User: The target is small ribosomal subunit protein uS8c from Bigelowiella natans: MTDNLGKMLNKIKNAILVKHEAVLIPYTLNNFLILRILEQEGFLDSINIVCKKKKREYKYIKVYLKYNEQTSKSFIRNICRLSKPSLRVYTNSKKIPRILNGLGIIIVSTSKGVMTSKDAYSNNIGGELLFSIW

The starting design is an 85-residue minibinder: SERARRHRRRGLALLREALRRIAEDDFEGLDRVIDRLFDYIARHEDDDDDDDLQDVLDELQNRLSAVTPPAIRAISEREARAALQ

Predicted starting complex, target first:
Amino acid sequence: MTDNLGKMLNKIKNAILVKHEAVLIPYTLNNFLILRILEQEGFLDSINIVCKKKKREYKYIKVYLKYNEQTSKSFIRNICRLSKPSLRVYTNSKKIPRILNGLGIIIVSTSKGVMTSKDAYSNNIGGELLFSIW
Amino acid sequence: SERARRHRRRGLALLREALRRIAEDDFEGLDRVIDRLFDYIARHEDDDDDDDLQDVLDELQNRLSAVTPPAIRAISEREARAALQ
Repeated sequence: MTDNLGKMLNKIKNAILVKHEAVLIPYTLNNFLILRILEQEGFLDSINIVCKKKKREYKYIKVYLKYNEQTSKSFIRNICRLSKPSLRVYTNSKKIPRILNGLGIIIVSTSKGVMTSKDAYSNNIGGELLFSIW
Repeated sequence: SERARRHRRRGLALLREALRRIAEDDFEGLDRVIDRLFDYIARHEDDDDDDDLQDVLDELQNRLSAVTPPAIRAISEREARAALQ
């Protein structure tokens, strides 16, 4: 089974390590909607759907990464994959405050859709913990 | 040019179909329409009209900003409850 989420997160982490201005992520609807959440939370500068013509893989999301102008440090300090195809990780709504403990956000896949841990807590719903980002 | 206008009309038709799928909460249909739009753009890569088709993608992206992402993996309520105990 292809792990599109894991591939996306690794591409972003690698692009940050080499200080690239932008990274191309293979397009899927799920990848785009997750990246939209990260953009809305302030971790990305912007995202843009693009078509790179005459390629075997031609559907992409161009992700513009965000760096501090003074220090060149990324606004993303770390990304940690939680639930994996080999071992799924879940939580209920009551445990969400303990997991957050003031550190960034967790992206959760719930029966009502993919949302931030704050939104899941507000909706009193648990789900699968996809990854954390801070 | 006439080619540019034809490409814009076809792109806009696909965009209208995508918006209909969004309004219907038809994510499978939406995904298929978006794939058709990409395929159309890729097929016409050598045309001088690339900027017009990028405008269609940009508008699609704007309309997707209001979409609630669907669950990545369908899990039953029983599976979710069992995993959380």

How does it sit on the target?

Advisor: Binder helix 2 rests L30 against target L29 and fits F38 among target Y27, I49, C51, Y58 and K59. On helix 3, Q61 hydrogen-bonds to the backbone of a target strand. In the following loop, P69 and I72 lie against target V114. These structures, and every effect on binding discussed here, come from computational prediction rather than measurement.

User: Binder F38 fills that helix 2 site, while E79 on helix 4 has no lasting target contact. Which way, if any, would F38L/E79R move binding?

Advisor: Downward, by prediction. The variant cannot be placed reliably, so its contacts are unknown. Losing the aromatic ring may matter, but the two edits are not separated.

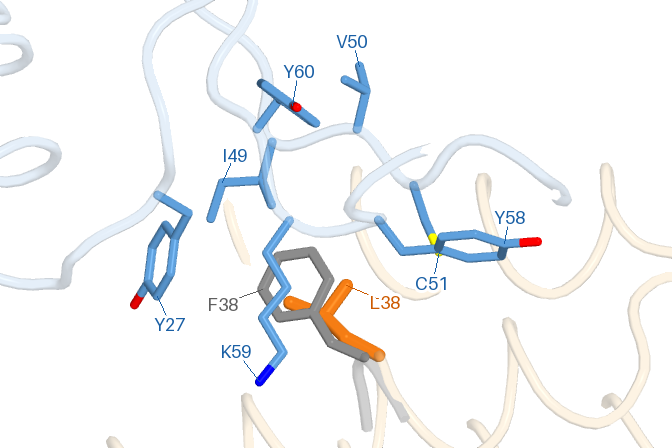
F38L near target Y27, I49 and Y58, with the old side chain gray, the new one orange and target residues blue. Throughout, dashed lines are the polar contacts of just the one model drawn; the text follows the consensus of the predictions, so the two can differ.

User: Binder S65 on helix 3 grazes target R36 and Q40. Loop residue P69 meets target L33 and V114, which binder P70 only brushes. After S65E/P69F/P70F, does the binder bind more or less avidly?

Advisor: Far less avidly, the prediction suggests, and no dependable arrangement emerges. The prolines may shape the loop for its backbone hydrogen bond with target V114, though S65E could share the blame.

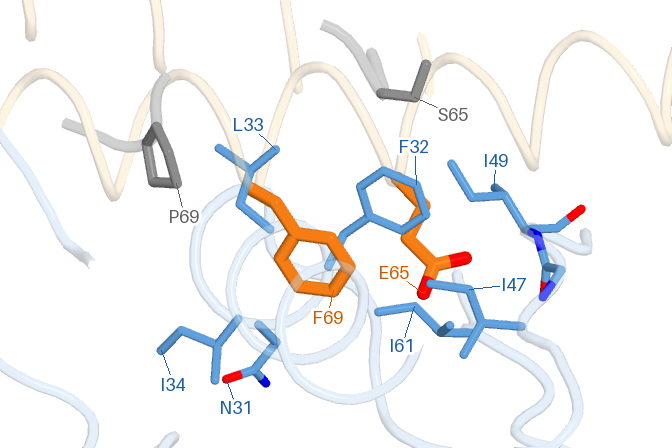
P69F and S65E overlaid on the earlier pose, near target F32, L33 and I47.

User: Binder Q61 touches target F32, N48 and I49 and bonds to the backbone of I47 and I49. How well does the design bind after Q61N?

Advisor: Less well than before, as modelled, with its placement uncertain. Asparagine keeps the amide but is one carbon shorter, so it probably reaches the strand less easily.

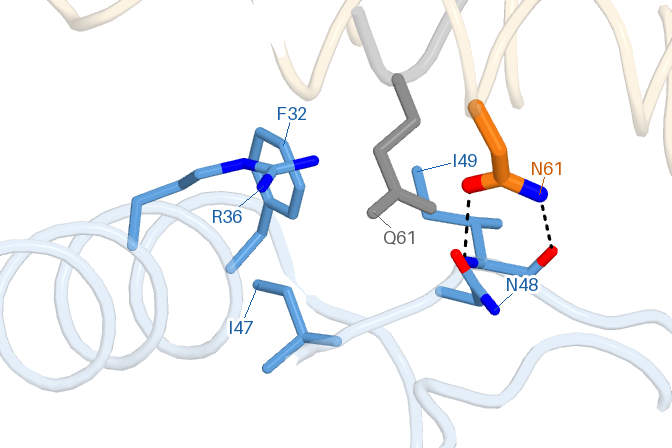
Q61N beside target F32, I47, N48 and I49.

User: In the binder's loops, E45 lies against target K53 and K54, and I75 against target Y90. Would you expect E45R/I75V to loosen the hold?

Advisor: No, it is predicted to tighten it, and both edits carry forward. R45 hydrogen-bonds to the backbone of target C51, while V75 has no stable partner. Binder A42 gains a backbone hydrogen bond with target K54, although binder Q54 loses its bond to target I49. The new backbone bonds may explain the gain, but neither edit is tested alone.

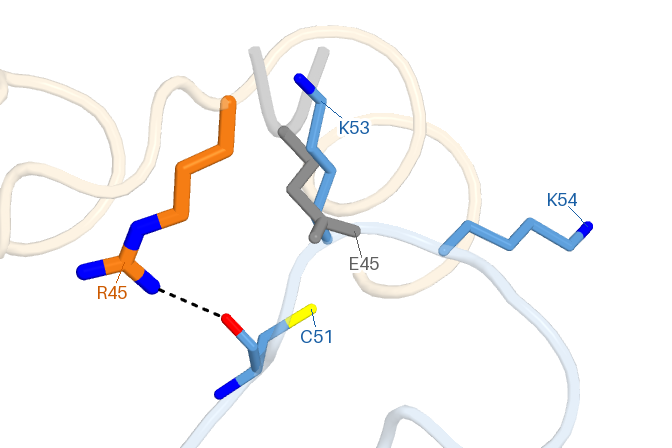
E45R beside target C51, K53 and K54.

User: Binder R43 on helix 2 sits near the like-charged target K54, Q61 holds the target strand, and the loop backbone at V67 bonds to target R36. Is R43D/Q61R/V67E an improvement over the best design so far?

Advisor: No, it is a large predicted step backward, without a trustworthy pose. Arginine may fit poorly in the glutamine's place, though any of the three edits could be responsible.

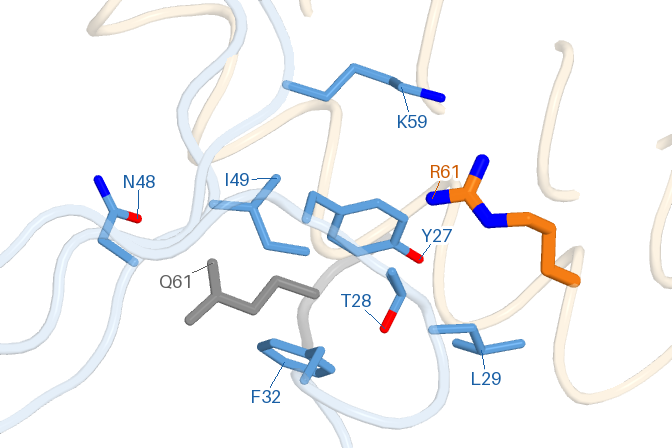
Q61R superimposed on the earlier pose, near target F32, N48 and I49.

User: Binder F38 now touches target Y27, I49, C51 and K59. In what direction would F38L alone move binding?

Advisor: Upward, in the prediction, so it is kept. Leucine retains those partners, and binder I34 gains contact with target L29, so the ring appears dispensable. The earlier loss with F38L/E79R could reflect either E79R or the absence of E45R/I75V.

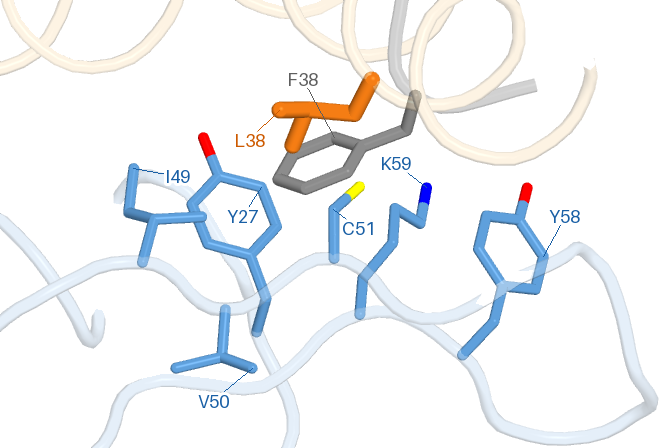
F38L among target Y27, I49, C51 and K59.

User: Binder L57 on helix 3 leans on target I49. Is binding more or less avid after L57F?

Advisor: Much less avid, as computed. The ring reaches target I49 and C51, but the binder shifts, and its D39 and A42 lose their hydrogen bonds to target Y58 and K54. The extra bulk probably pries helix 2 out of position.

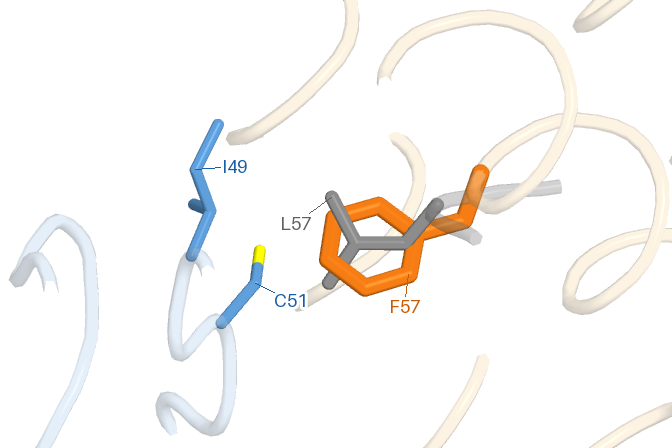
L57F beside target I49 and C51.

User: Binder S65 only skims target R36 and Q40. How well does the S65K variant bind?

Advisor: About as well as before, by prediction, so serine stays. Lysine lies against target F32 and I47, forms a salt bridge with E39 and hydrogen-bonds to Q40 and I47. Meanwhile binder L64 loses target L29, which may offset those gains.

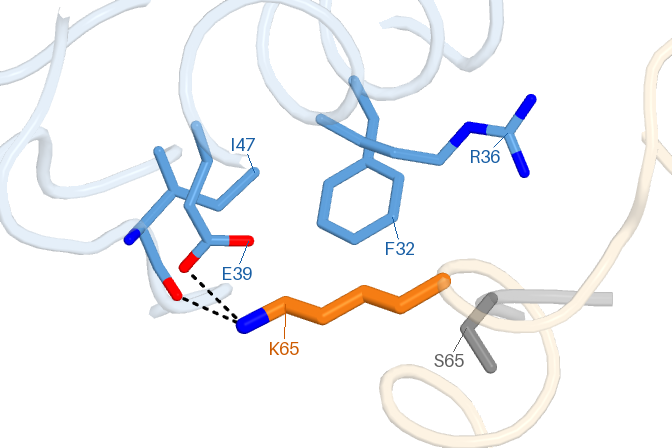
S65K near target F32, R36, E39 and I47.

User: Binder R45 and Q61 bond to the target backbone at C51 and I49, while loop residue S76 has no regular partner. Would R45L/Q61N/S76A loosen the hold?

Advisor: Yes, the modelled hold loosens. L45 touches target C51 without the hydrogen bond, and N61 keeps its bond to target I49 but loses F32. The binder moves, taking its F27, I34 and L64 off target L29. This fits the earlier Q61N result, though the other edits may contribute.

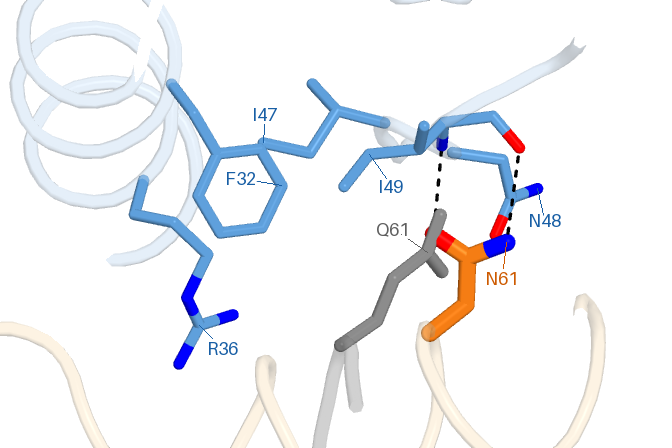
Q61N near target F32, N48 and I49.

User: Binder R45 bonds to target C51, and loop residue A71 lightly brushes target S109, T110, G113 and V114. Does R45L/A71L improve on the best design so far?

Advisor: No, predicted binding falls sharply, and the binder finds no convincing position. Leucine may be too large for the space around A71, but this pair cannot establish that.

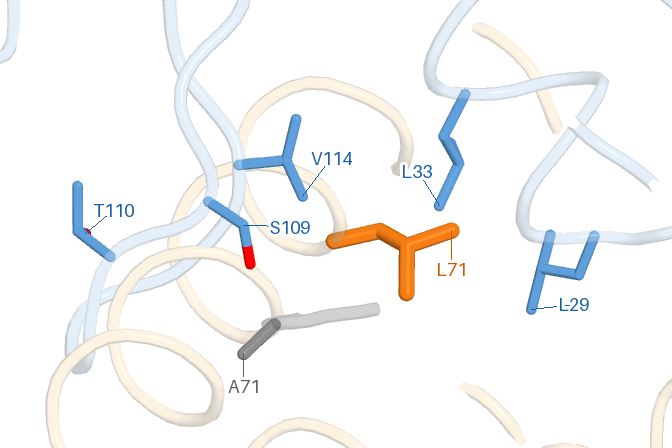
A71L overlaid on the earlier pose, near target S109, T110 and V114.

User: Binder A42 on helix 2 touches target K54 and Y58 and shares a backbone hydrogen bond with K54. A83 and L84 on binder helix 4 make no consistent contact. Which way would A42W/A83S/L84Q move binding?

Advisor: Upward, as modelled, and all three carry forward. Tryptophan spreads over target C51, K52, K53 and Y58. Binder Q61 and S65 gain hydrogen bonds to target R36, and binder F27 reaches target N30, while binder R45 loses its bond to target C51. The broad ring is the likeliest contributor, though it is not isolated here.

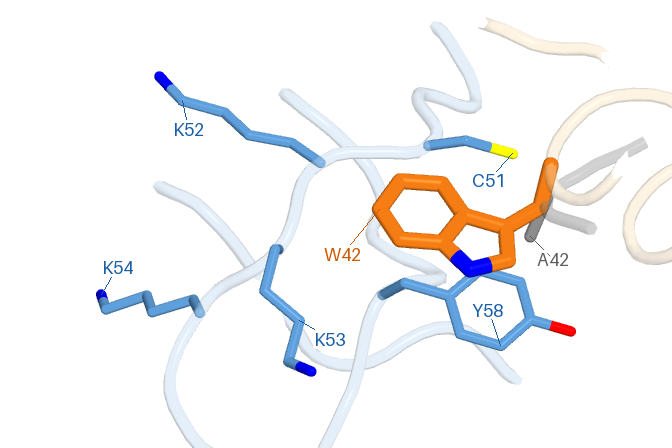
A42W beside target C51, K52, K53 and Y58.

User: Binder A71 sits just within reach of target S109, T110, G113 and V114. With A71L alone, is binding more or less avid?

Advisor: Far less avid, the prediction indicates, again with no reliable placement. Leucine is enough to do the damage, probably by crowding a loop that runs close to the target. A light contact need not mean spare room.

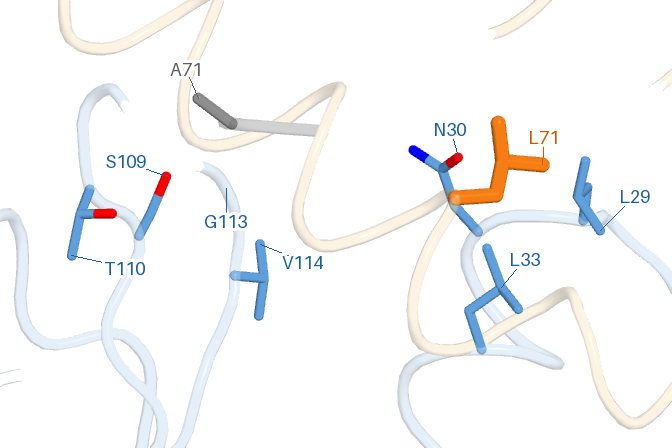
A71L superimposed on the earlier pose, near target S109, G113 and V114.

User: Binder S65 now hydrogen-bonds to target R36, while binder loop residues D46 and S76 lack steady partners. How well does D46E/S65K/S76A bind?

Advisor: It is expected to bind much less well. K65 again pairs with target E39, and E46 and A76 remain unengaged. The pose changes, and binder F27 leaves target L29, N30 and L33. Losing that patch may outweigh the lysine's new contacts, but which edit causes it is unclear.

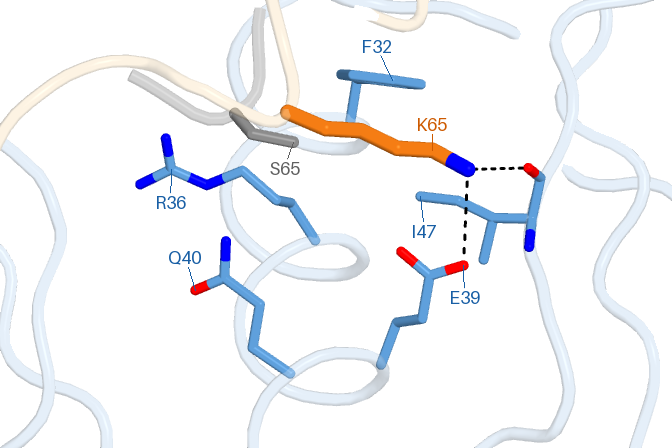
S65K among target F32, R36, E39, Q40 and I47.

User: Binder W42 covers target C51, K52, K53 and Y58. Would you expect W42A to loosen the hold?

Advisor: Yes, the computed hold loosens. Alanine touches target K54 and Y58, but binder D39 loses its salt bridge to target K59, and binder S65 its bond to target R36. Since S83 and Q84 remain in the binder, this isolates a benefit from tryptophan, probably through its larger contact surface.

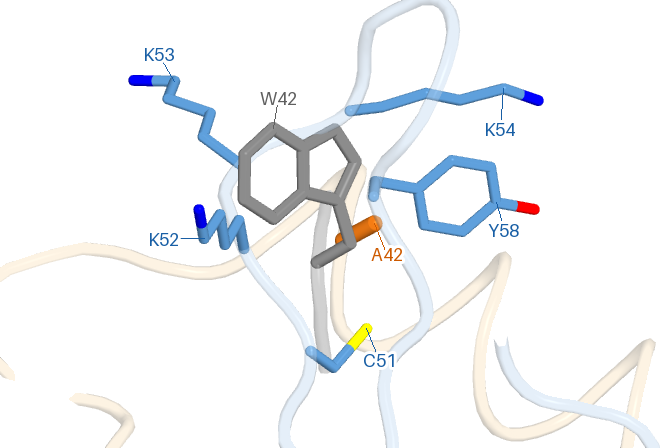
W42A beside target C51, K53, K54 and Y58.

User: Binder F27 on helix 2 rests on target L29, N30 and L33, whereas binder S76 has no lasting contact. Is F27Y/S76A an improvement over the best design so far?

Advisor: No, it is a long step backward in the prediction, leaving the pose unresolved. Burying a hydroxyl against leucines could be costly, but S76A prevents a verdict on tyrosine itself.

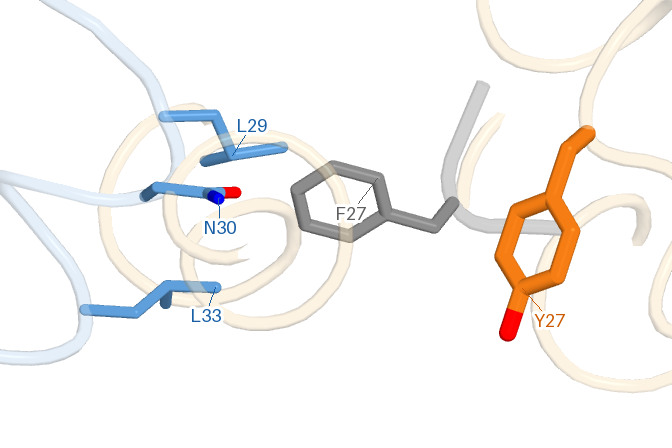
F27Y overlaid on the earlier pose, near target L29, N30 and L33.

User: Binder D46 makes no stable contact with the target. In what direction, if any, would D46E move binding?

Advisor: Predicted binding stays about where it is, and the edit is not kept. Glutamate finds no partner either, and preserving the charge probably leaves the loop much the same.

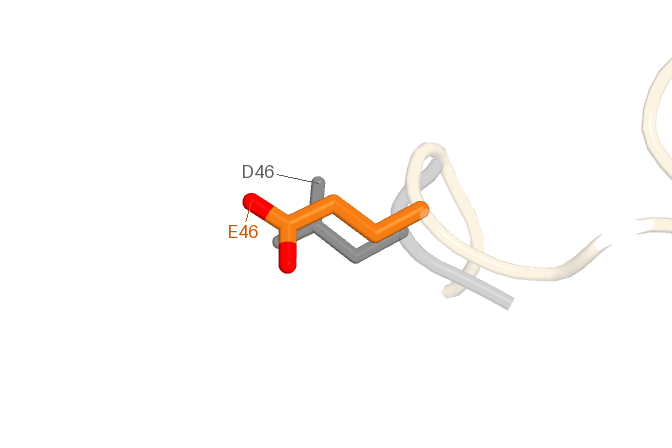
D46E, with no target residue near enough to draw.

User: Binder S76 likewise has no regular target partner. After S76A alone, does the binder bind more or less avidly?

Advisor: Far less avidly, as modelled. Alanine has no partner either, yet binder F27 loses target L33, binder L64 loses target L29, and binder S65 loses its bond to target R36. Local contacts do not explain this; perhaps serine supports the loop's shape. S76A could therefore account for much of the loss in the earlier variants containing it.

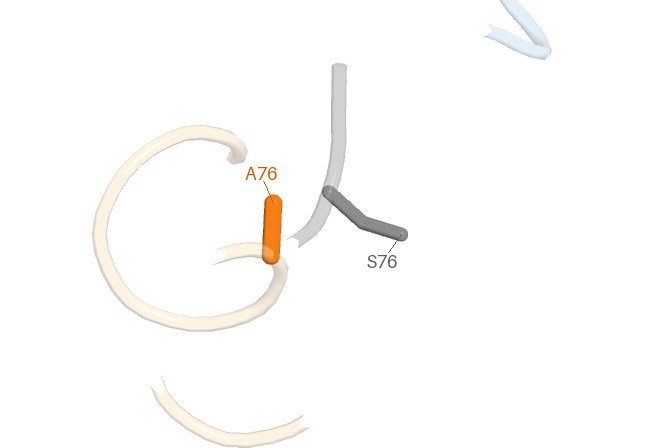
S76A, with no target residue close enough to show.

User: Binder W42 spans target C51 to K53 and Y58, binder Q61 engages target F32, R36 and I49, and binder D46 is free. How well does W42A/D46E/Q61N bind?

Advisor: Less well than before, by prediction. In a shifted pose, A42 regains its backbone bond with target K54, E46 grazes target K53, and N61 keeps target I49 but loses F32 and R36. W42A and Q61N are the likely causes, since each is unfavorable alone.

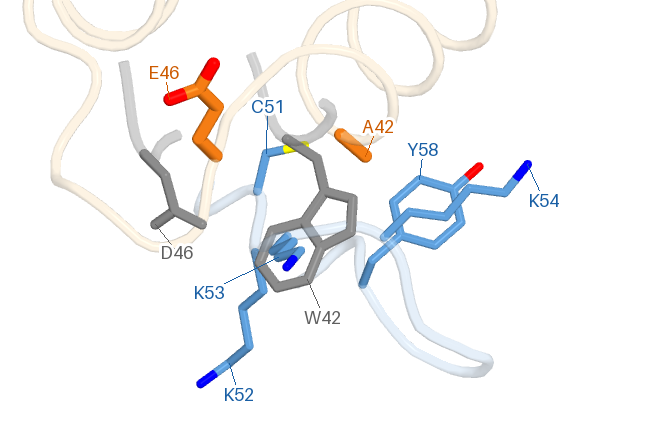
W42A and D46E near target C51, K53, K54 and Y58.

User: Binder S65 hydrogen-bonds to target R36 in the best design so far. Would S65K alone loosen the hold here?

Advisor: Yes, it is expected to loosen. Lysine lies along target R36 and bonds through its backbone to target Q40, but the serine's hydrogen bond is gone and binder F27 loses target L33. The same edit may have been neutral earlier because serine then had no such bond to give up.

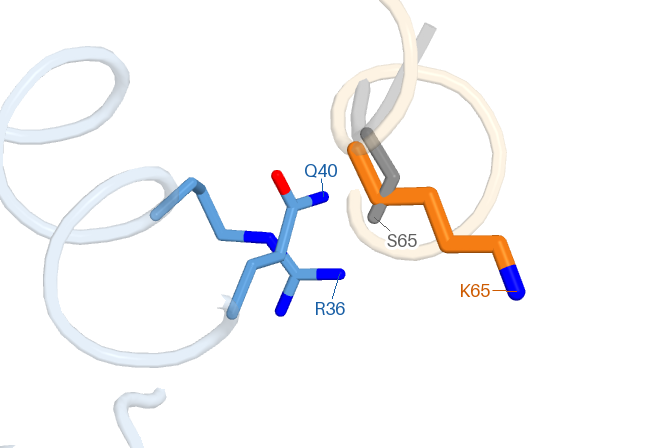
S65K beside target R36 and Q40.

User: Which design comes out best overall?

Advisor: The one carrying F38L/A42W/E45R/I75V/A83S/L84Q. It is predicted to bind far better than the start, with a confidently modelled interface.

Its sequence is: SERARRHRRRGLALLREALRRIAEDDFEGLDRVIDRLLDYIWRHRDDDDDDDLQDVLDELQNRLSAVTPPAIRAVSEREARASQQ

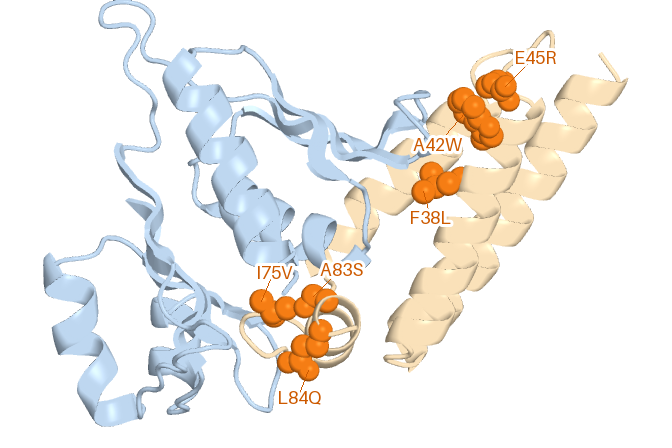
The final complex, with the target pale blue, the binder pale orange and side chains that differ from the start as orange spheres.

User: What does this target want from a binder?

Advisor: The predictions favor hydrophobic cover for target L29, F32 and L33, supplied by binder F27, L30, I34, L64 and V67. Further along helix 2, they favor leucine at 38 against target Y27, I49 and C51, and a broad aromatic at 42. Acidic binder D35 and D39 pair with target K59.

On helix 3, they favor glutamine at 61 to reach the backbone of target I49, and serine at 65 to bond with target R36. In the binder's next loop, P69 and I72 hold target V114, with a small alanine preferred at 71 and serine at 76, despite that serine's lack of target contact.

They argue against added bulk at binder 57 or 71, a shorter amide at 61, lysine at 65 and alanine at 76. Replacing the loop prolines also looks risky, though that evidence comes only from combined edits. New contacts are not enough by themselves, especially when they come at the expense of the patch around target L29 and L33.